# Designing a minibinder for an ASCH domain-containing protein

Target, an ASCH domain-containing protein from Gammaproteobacteria: MRLASIEEDYWRLRNGEESHRNNPETFWIPTLDARKSLKIGDAAQIILEIEFEDENGDVYVESERGYVIVSELVSDKFIGILDFQPSCIDPDELGVYLGFGVEIPFSVEHIIDISRPPQSYIDWQLGQKPERRWSRN

Starting binder: QRRRRKLSKEELIEALRELKAEGFSGGEALREFMRRNRFDGWKEFFREFFKDDEDFRRFMREFFEDDEEFRRFMRR

Structure prediction before any mutation:
């Protein structure tokens, strides 16, 4: 299963292990053991890096942090359900993958925080068909 | 950008009714509501409308009682 890239998808996930190495006193991440132990229903915080074009045609990359709820373990990677709407993406915008409820592929290096939502919220979110699916190929 | 105005529980109920009238099922209506209103996940959603998990579960049972898709994921 491939991870998202700016070149193909116009978005990617920031490497949190790298961010921690660069700023160990101010950018905290969970231990590798905790991140590897992530289970279905856990929430993992990630940072989206999203390419967009402004009104003048200039291209920018914006970052937004938020949570995904783990829906599937795929080999050494995860699929999570995006549990927020990126502020830089209009909910009505056509042709955009990212939005509340889509599948997000990620790895241990992308996890910058771990939490667990109330069980009924997990059941509701994971009991629904994802808004968009990520290919496992 | 964050939302500028908090919604009341009455506004949540009215919005969900409108989304169901548009053809969204109960669970889909809630997801569409959160998407359109740019909620920042379960933390913001619970802070705004619900005290805890049991409060949310009760709301979901009462509001979507006749929705088969909702009953399906509530069986857990």
């Amino acid at each position: 299963m491939r991870l998202a890239s700016i070149e193909e998808d116009y978005w990617r996930l920031r490497n949190g292990e790298e961010s921690h190495r660069n700023n160990p006193e101010t950018f905290w991440i969970p231990t590798l053991d905790a991140r590897k132990s992530l289970k279905i229903g856990d929430a993992a915080q990630i940072i989206l890096e999203i390419e967009f074009e402004d009104e003048n045609g200039d291209v920018y990359v914006e970052s937004e942090r938020g949570y995904v709820i783990v829906s599937e373990l795929v080999s050494d990677k995860f699929i999570g359900i995006l549990d927020f709407q990126p502020s830089c993406i209009d909910p009505d915008e056509l042709g955009v993958y990212l939005g509340f409820g889509v599948e997000i592929p990620f790895s241990v290096e992308h996890i910058i925080d771990i939490s667990r939502p109330p069980q009924s919220y997990i059941d509701w979110q994971l009991g629904q068909k994802p808004e968009r699916r990520w290919s496992r190929n | 950008q964050r939302r500028r105005r908090k919604l009341s529980k009455e506004e949540l109920i009215e919005a969900l009714r409108e989304l169901k009238a548009e053809g969204f099922s109960g669970g889909e209506a809630l997801r569409e509501f959160m998407r359109r209103n740019r909620f920042d996940g379960w933390k913001e959603f619970f802070r705004e409308f619900f005290k805890d998990d049991e409060d949310f579960r009760r709301f979901m049972r009462e509001f979507f009682e006749d929705d088969e898709e909702f009953r399906r994921f509530m069986r857990r």

No experiment stands behind these structures or binding outcomes; all are predictions.

## Mutant 1

Problem: Is the binder with R38G and F46Y predicted to bind more strongly than the template (the best design so far, initially the starting binder)?

Solution: No, it is predicted to bind more weakly. The binder's loop residue Arg38 hydrogen-bonds to the target backbone at Pro86, Ser87 and Ile89, whereas glycine, lacking a side chain, only grazes Gln85. Tyr46 keeps phenylalanine's contacts with target Pro118 and Tyr121 and adds a hydrogen bond to Ser120, so the missing arginine is the likelier cause.

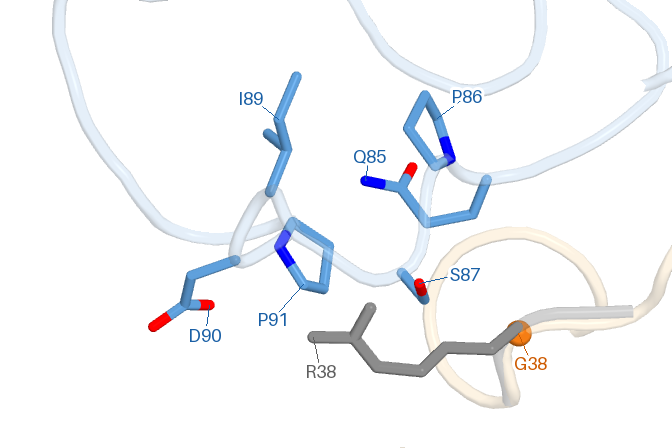
R38G near target Pro86, Ser87 and Ile89, with the old side chain grey, the new one orange and target residues blue. In every panel, a dashed line is a polar contact in that particular model; a bond that most other predictions lack is treated as absent in the text.

## Mutant 2

Problem: Would F39M with F56M tighten or loosen the grip on the target?

Solution: Neither, the prediction suggests. Loop position 39 only brushes the target with either side chain. In helix 4, Met56 keeps phenylalanine's contact with target Tyr121 but not Ser120. Binder Phe46 loses Tyr121, while Lys43 gains a hydrogen bond to target Tyr67, perhaps evening things out. The template stays.

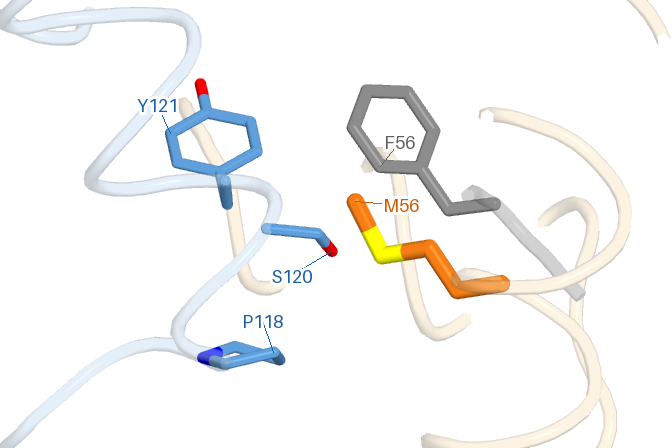
F56M beside target Ser120 and Tyr121.

## Mutant 3

Problem: How do Q1R and F33V affect recognition of the target?

Solution: Predicted recognition improves, and this mutant becomes the template. Gln1 only skims target Ser87, but the longer, positively charged arginine rests against it and forms a salt bridge with Glu62. Binder Lys43 again bonds to target Tyr67. Position 33, in helix 2, has no lasting target contact either way. The salt bridge is a plausible explanation, though neither change is tested alone.

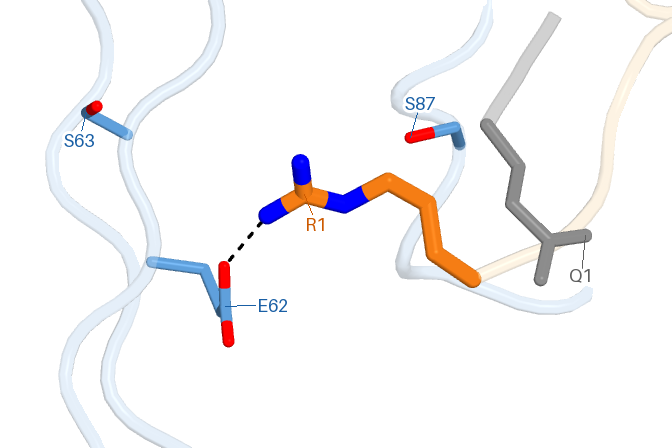
Q1R near target Glu62 and Ser87, with the old binder laid onto the new pose.

## Mutant 4

Problem: What is the likely effect of R2L with F73N?

Solution: Likely no real change in predicted binding, so the template stays. Position 2 remains off the interface. In helix 5, Phe73 lies against target Asp123 and Trp124, whereas polar Asn73 hydrogen-bonds to the Gly127 backbone. Binder Met74 now meets Trp124, and Arg31 and Phe39 bond to the target backbone at Gln125 and Gln85, respectively. These gains may offset the lost ring contacts and the loss of Lys43's bond.

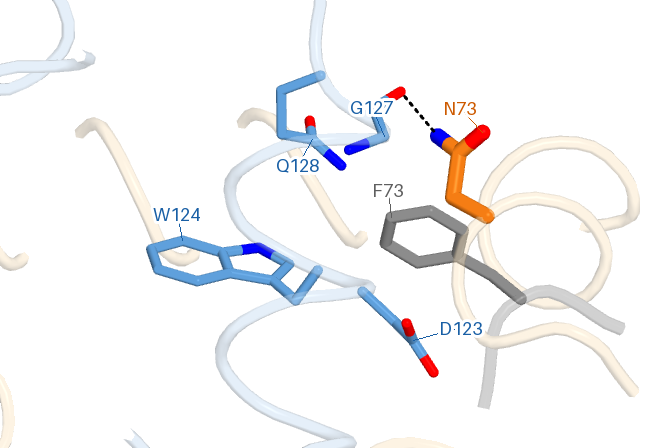
F73N near target Asp123, Trp124 and Gly127.

## Mutant 5

Problem: Is the mutant with D53A and F70S an improvement over the template?

Solution: No, it is a predicted step backward. Asp53, in helix 4, touches target Pro118 and hydrogen-bonds to both the backbone and side chain of Ser120. Alanine has no carboxylate and loses these contacts, and binder Trp42 leaves target Ser115. Ser70 gives up only a faint touch on target Trp124, so D53A probably matters more.

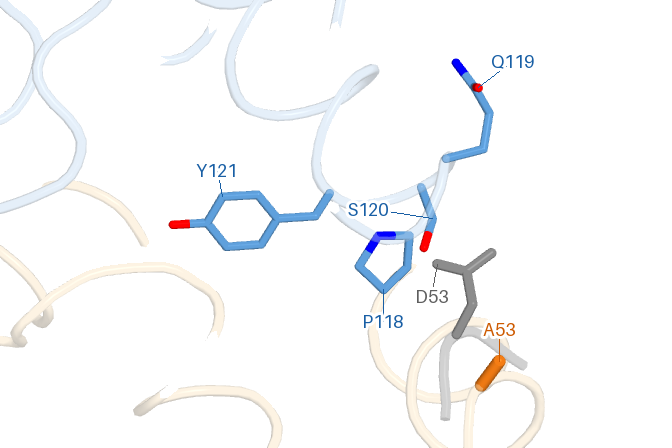
D53A beside target Pro118 and Ser120.

## Mutant 6

Problem: How would you characterise the effect of R38W with F46W?

Solution: Unfavourable: predicted binding suffers. Trp38 lies against target Gln85, Ser87 and Pro91 and still bonds to the Pro86 and Ile89 backbone, but lacks arginine's bond to Ser87. In helix 3, Trp46 keeps target Pro118 but loses Tyr121. Binder Asp53 also loses Pro118 and its bond to the Ser120 backbone, suggesting that the larger rings disturb the fit.

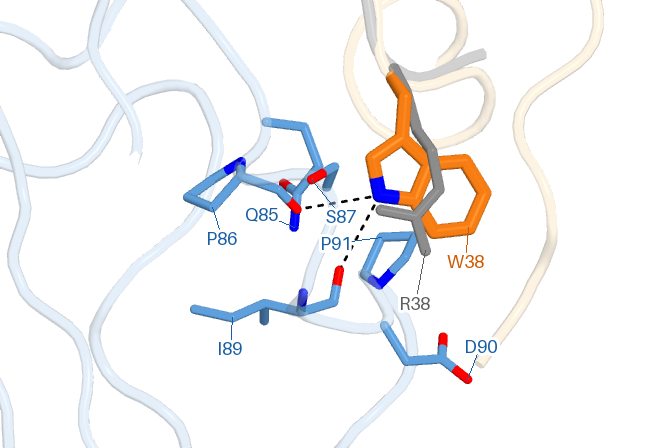
R38W along the target loop from Gln85 to Pro91.

## Mutant 7

Problem: Is the mutant with M34I and D40Y predicted to bind more strongly?

Solution: No, it is predicted to bind far more weakly. Flexible Met34, in helix 2, reaches the target's aromatic Phe100, Tyr121 and Trp124; shorter, branched isoleucine misses Tyr121. Tyr40 settles against target Phe84, which aspartate only grazes, while binder Phe73 loses target Asp123 and Trp124. A poorer hydrophobic fit may contribute, but the contacts do not fully explain so large a drop.

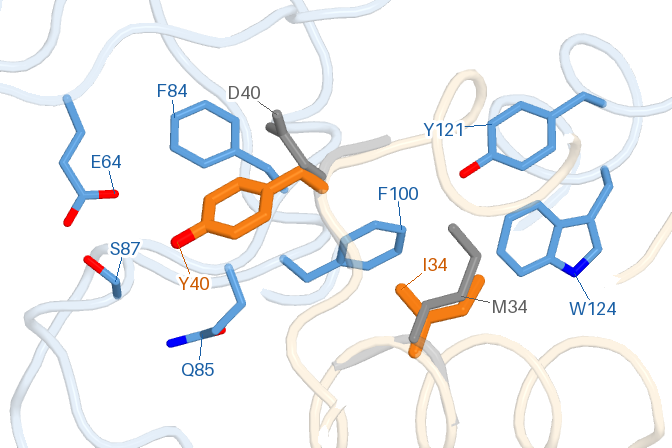
M34I and D40Y with target Phe84, Phe100, Tyr121 and Trp124.

## Mutant 8

Problem: Would L30F with R31Q tighten or loosen the grip?

Solution: They are predicted to loosen it greatly, and no reliable bound structure emerges. In the template's helix 2, Leu30 sits against target Trp124. Arg31 lies along target Phe100, Trp124 and Gln128, bonds to the Lys129 backbone and pairs with negatively charged Glu131. Glutamine lacks that reach and charge, and phenylalanine may crowd Trp124; either could be responsible.

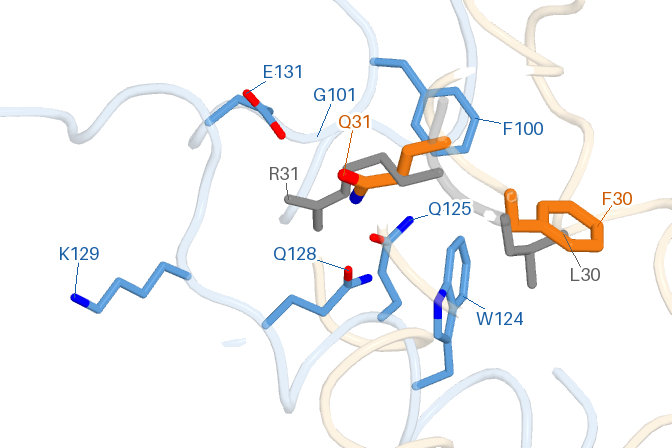
R31Q and L30F near target Phe100, Trp124 and Glu131, with the mutant laid onto the earlier design's pose.

## Mutant 9

Problem: What do R1K and F56Y do to recognition of the target?

Solution: Predicted recognition suffers badly. Lys1 keeps the positive charge, yet loses the salt bridge to target Glu62 and only skims Ser87. Tyr56 still meets target Ser120, but binder Asp53 loses its packing there and its bond to that residue's backbone, and Trp42 loses target Ser115. Lysine's shorter reach or tyrosine's added hydroxyl could be to blame.

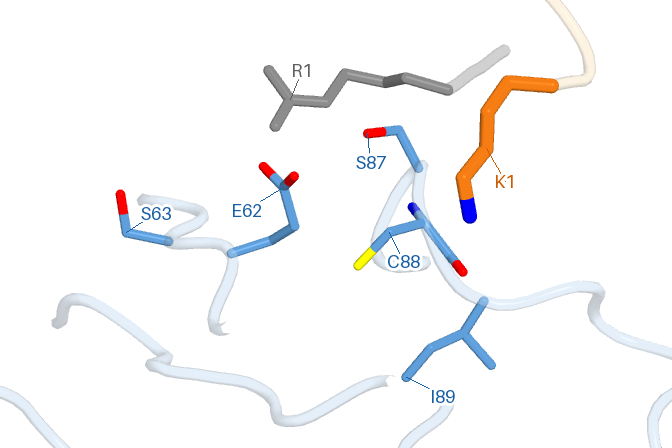
R1K near target Glu62 and Ser87.

## Mutant 10

Problem: What is the likely effect of F45D with D53E?

Solution: Likely a large loss in predicted binding, with no dependable placement on the target. The template's Phe45, in helix 3, rests on target Tyr121, and aspartate would put a charge into this hydrophobic contact. Glu53 keeps its charge but is longer, which may strain the bonds to target Ser120. The buried charge seems the greater risk.

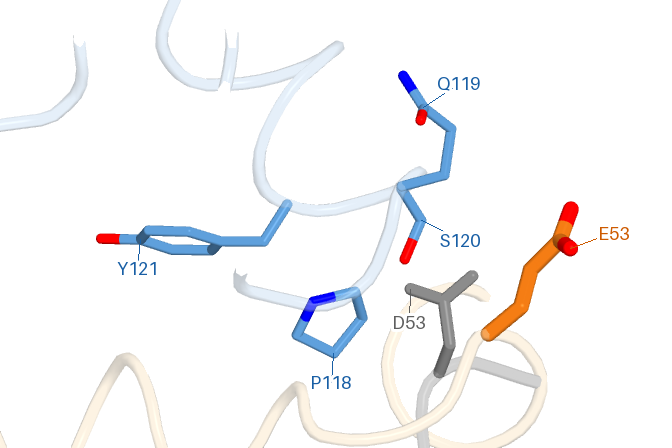
D53E near target Pro118 and Ser120.

## Mutant 11

Problem: Do R2Y and R31L improve on the template?

Solution: No, they are a large predicted step backward, and the model cannot settle on a complex. Arg2 has no lasting target contact, and replacing it is tolerated in mutant 4. Leu31 can supply neither the salt bridge to target Glu131 nor the bond to the Lys129 backbone. Together with mutant 8, this points to Arg31 as an anchor.

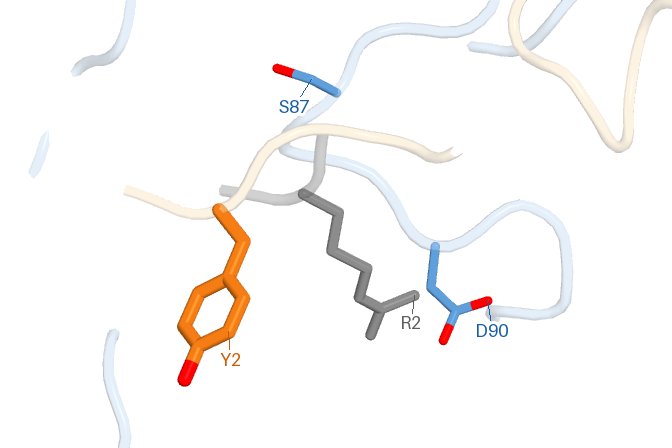
R2Y near target Ser87 and Asp90, with the mutant laid onto the earlier design's pose.

## Mutant 12

Problem: How would you characterise the effect of F39M with F45L?

Solution: Favourable: predicted binding improves, and this mutant becomes the template. Met39 forms a backbone-to-backbone hydrogen bond with target Gln85, and Leu45 preserves the hydrophobic contact with Tyr121. Binder Trp42 gains a backbone hydrogen bond to Tyr121 and Arg57 reaches target Ser120, although Met34, Arg35 and Arg38 shed contacts. The smaller leucine may let the binder seat better. F39M brings no gain in mutant 2, but its partner there differs, so credit remains uncertain.

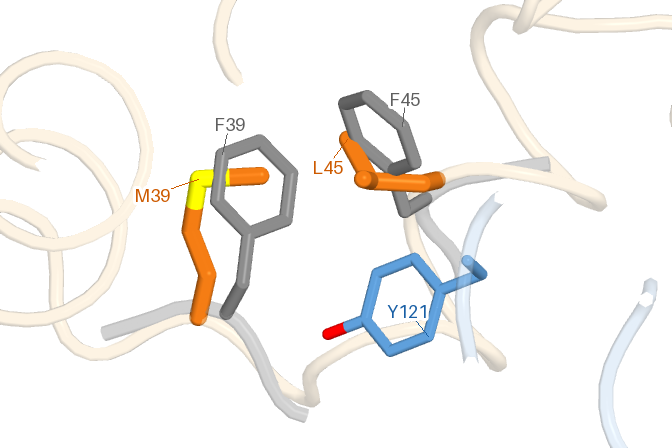
F39M and F45L, shown with target Tyr121.

## Mutant 13

Problem: Is the mutant with R38L and F46M predicted to bind more strongly?

Solution: No, the prediction is weaker binding. Leu38 touches target Gln85 and Pro91, but its hydrocarbon side chain cannot replace arginine's hydrogen bond to the Ser87 backbone. Met46 retains target Pro118 but loses Tyr121, and binder Asp53 lets go of target Gln119. Both changes could contribute.

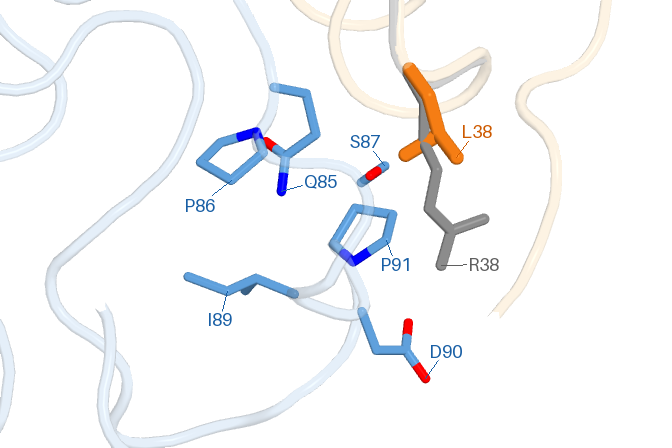
R38L beside target Gln85, Ser87 and Pro91.

## Mutant 14

Problem: Would G41K with F73H tighten or loosen the grip?

Solution: The prediction is a much looser grip, with no trustworthy binding arrangement. The template's Gly41, just before helix 3, bonds backbone to backbone with target Asp83. Lysine may not fit this close approach or adopt glycine's backbone shape. Phe73 contacts target Gly127 and Gln128, but polar asparagine is tolerated there in mutant 4, making G41K the stronger suspect.

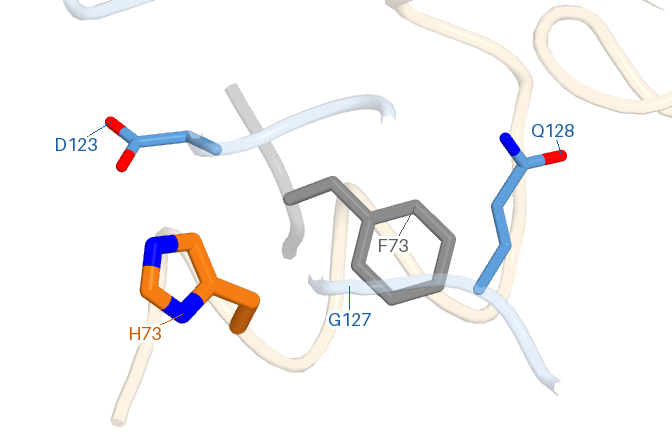
F73H near target Gly127 and Gln128, with the mutant laid onto the earlier design's pose.

## Mutant 15

Problem: How do M39A and W42F affect recognition of the target?

Solution: Predicted recognition falls sharply, and the binder's position becomes uncertain. The template's Trp42, in helix 3, nestles among target Ala43, Tyr67, Ser115, Pro117, Pro118 and Tyr121, with backbone hydrogen bonds to Asp83 and Tyr121. Phenylalanine is smaller and lacks the ring NH, so it probably fits poorly. Alanine could in principle keep Met39's backbone bond to target Gln85, though it may alter the loop.

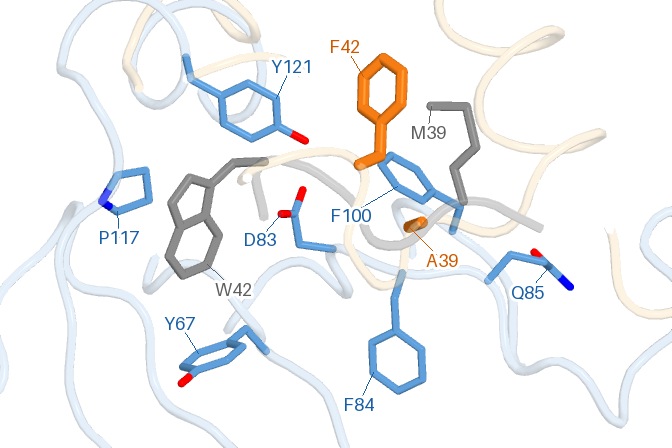
W42F and M39A near target Tyr67, Gln85, Pro117 and Tyr121, with the mutant laid onto the earlier design's pose.

## Mutant 16

Problem: What is the likely effect of D40N with F46M?

Solution: Likely a loss in predicted binding. Asn40, like aspartate, only brushes target Asp83 and Phe84. Met46 again loses Tyr121, while binder Arg38 and Met39 lose their hold on target Gln85. The shared outcome with mutant 13 suggests that methionine is a poor substitute for the ring at 46.

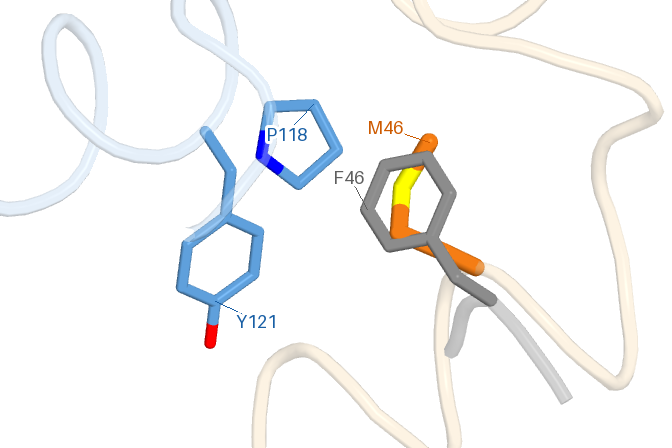
F46M beside target Pro118 and Tyr121.

## Mutant 17

Problem: Is the mutant with M39Y and D53E an improvement over the template?

Solution: No, it is predicted to be a step backward. Tyr39 loses the backbone bond to target Gln85. Glu53 still bonds to the Gln119 and Ser120 backbone but misses the Ser120 side chain, perhaps because it is too long. Binder Arg35 also loses its salt bridge to target Glu131. Since a complex is still predicted with Glu53, F45D looks the likelier main problem in mutant 10.

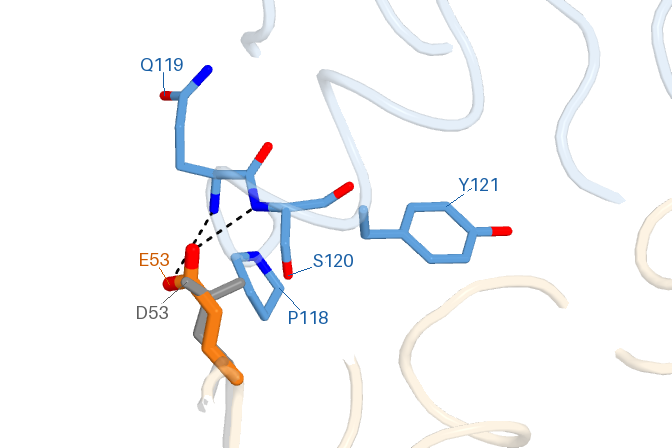
D53E beside target Pro118, Gln119 and Ser120.

## What this target wants from a binder

The best design is mutant 12, carrying Q1R, F33V, F39M and F45L. It has a confidently modelled interface and is predicted to bind far better than the starting binder.

Final binder: RRRRRKLSKEELIEALRELKAEGFSGGEALREVMRRNRMDGWKELFREFFKDDEDFRRFMREFFEDDEEFRRFMRR

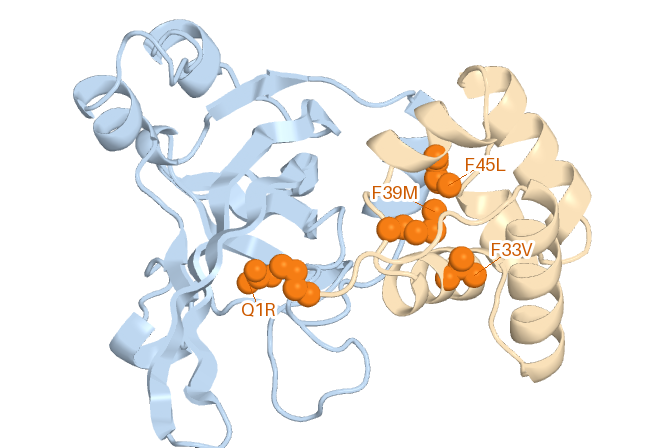
The final complex, with the target pale blue, the binder pale orange and the side chains that differ from the start as orange spheres.

The changes all come in pairs, so individual preferences are inferences. The predictions favour hydrophobic side chains on the target's aromatic patch of Phe100, Tyr121 and Trp124: binder Leu30, Met34, Leu45, Phe46 and Phe56, with Trp42 reaching from Tyr121 to Tyr67.

Around that patch, they favour Arg31 pairing with target Glu131, Arg38 bonding to the Ser87 backbone, and the short Asp53 holding Ser120. Binder Met39 and Gly41 bring the loop backbone against target Gln85 and Asp83. Arg1 may help, although its salt bridge to Glu62 is not among the final contacts. Binder positions 2 and 73 appear more forgiving.

The predictions argue against removing the arginine at 31 or 38, shrinking Trp42, placing a charge at 45 or adding bulk at 41. Even similar-looking replacements, such as Ile34, Met46, Tyr56 or Glu53, appear in mutants with weaker predicted binding, so shape and reach seem to matter alongside chemical class.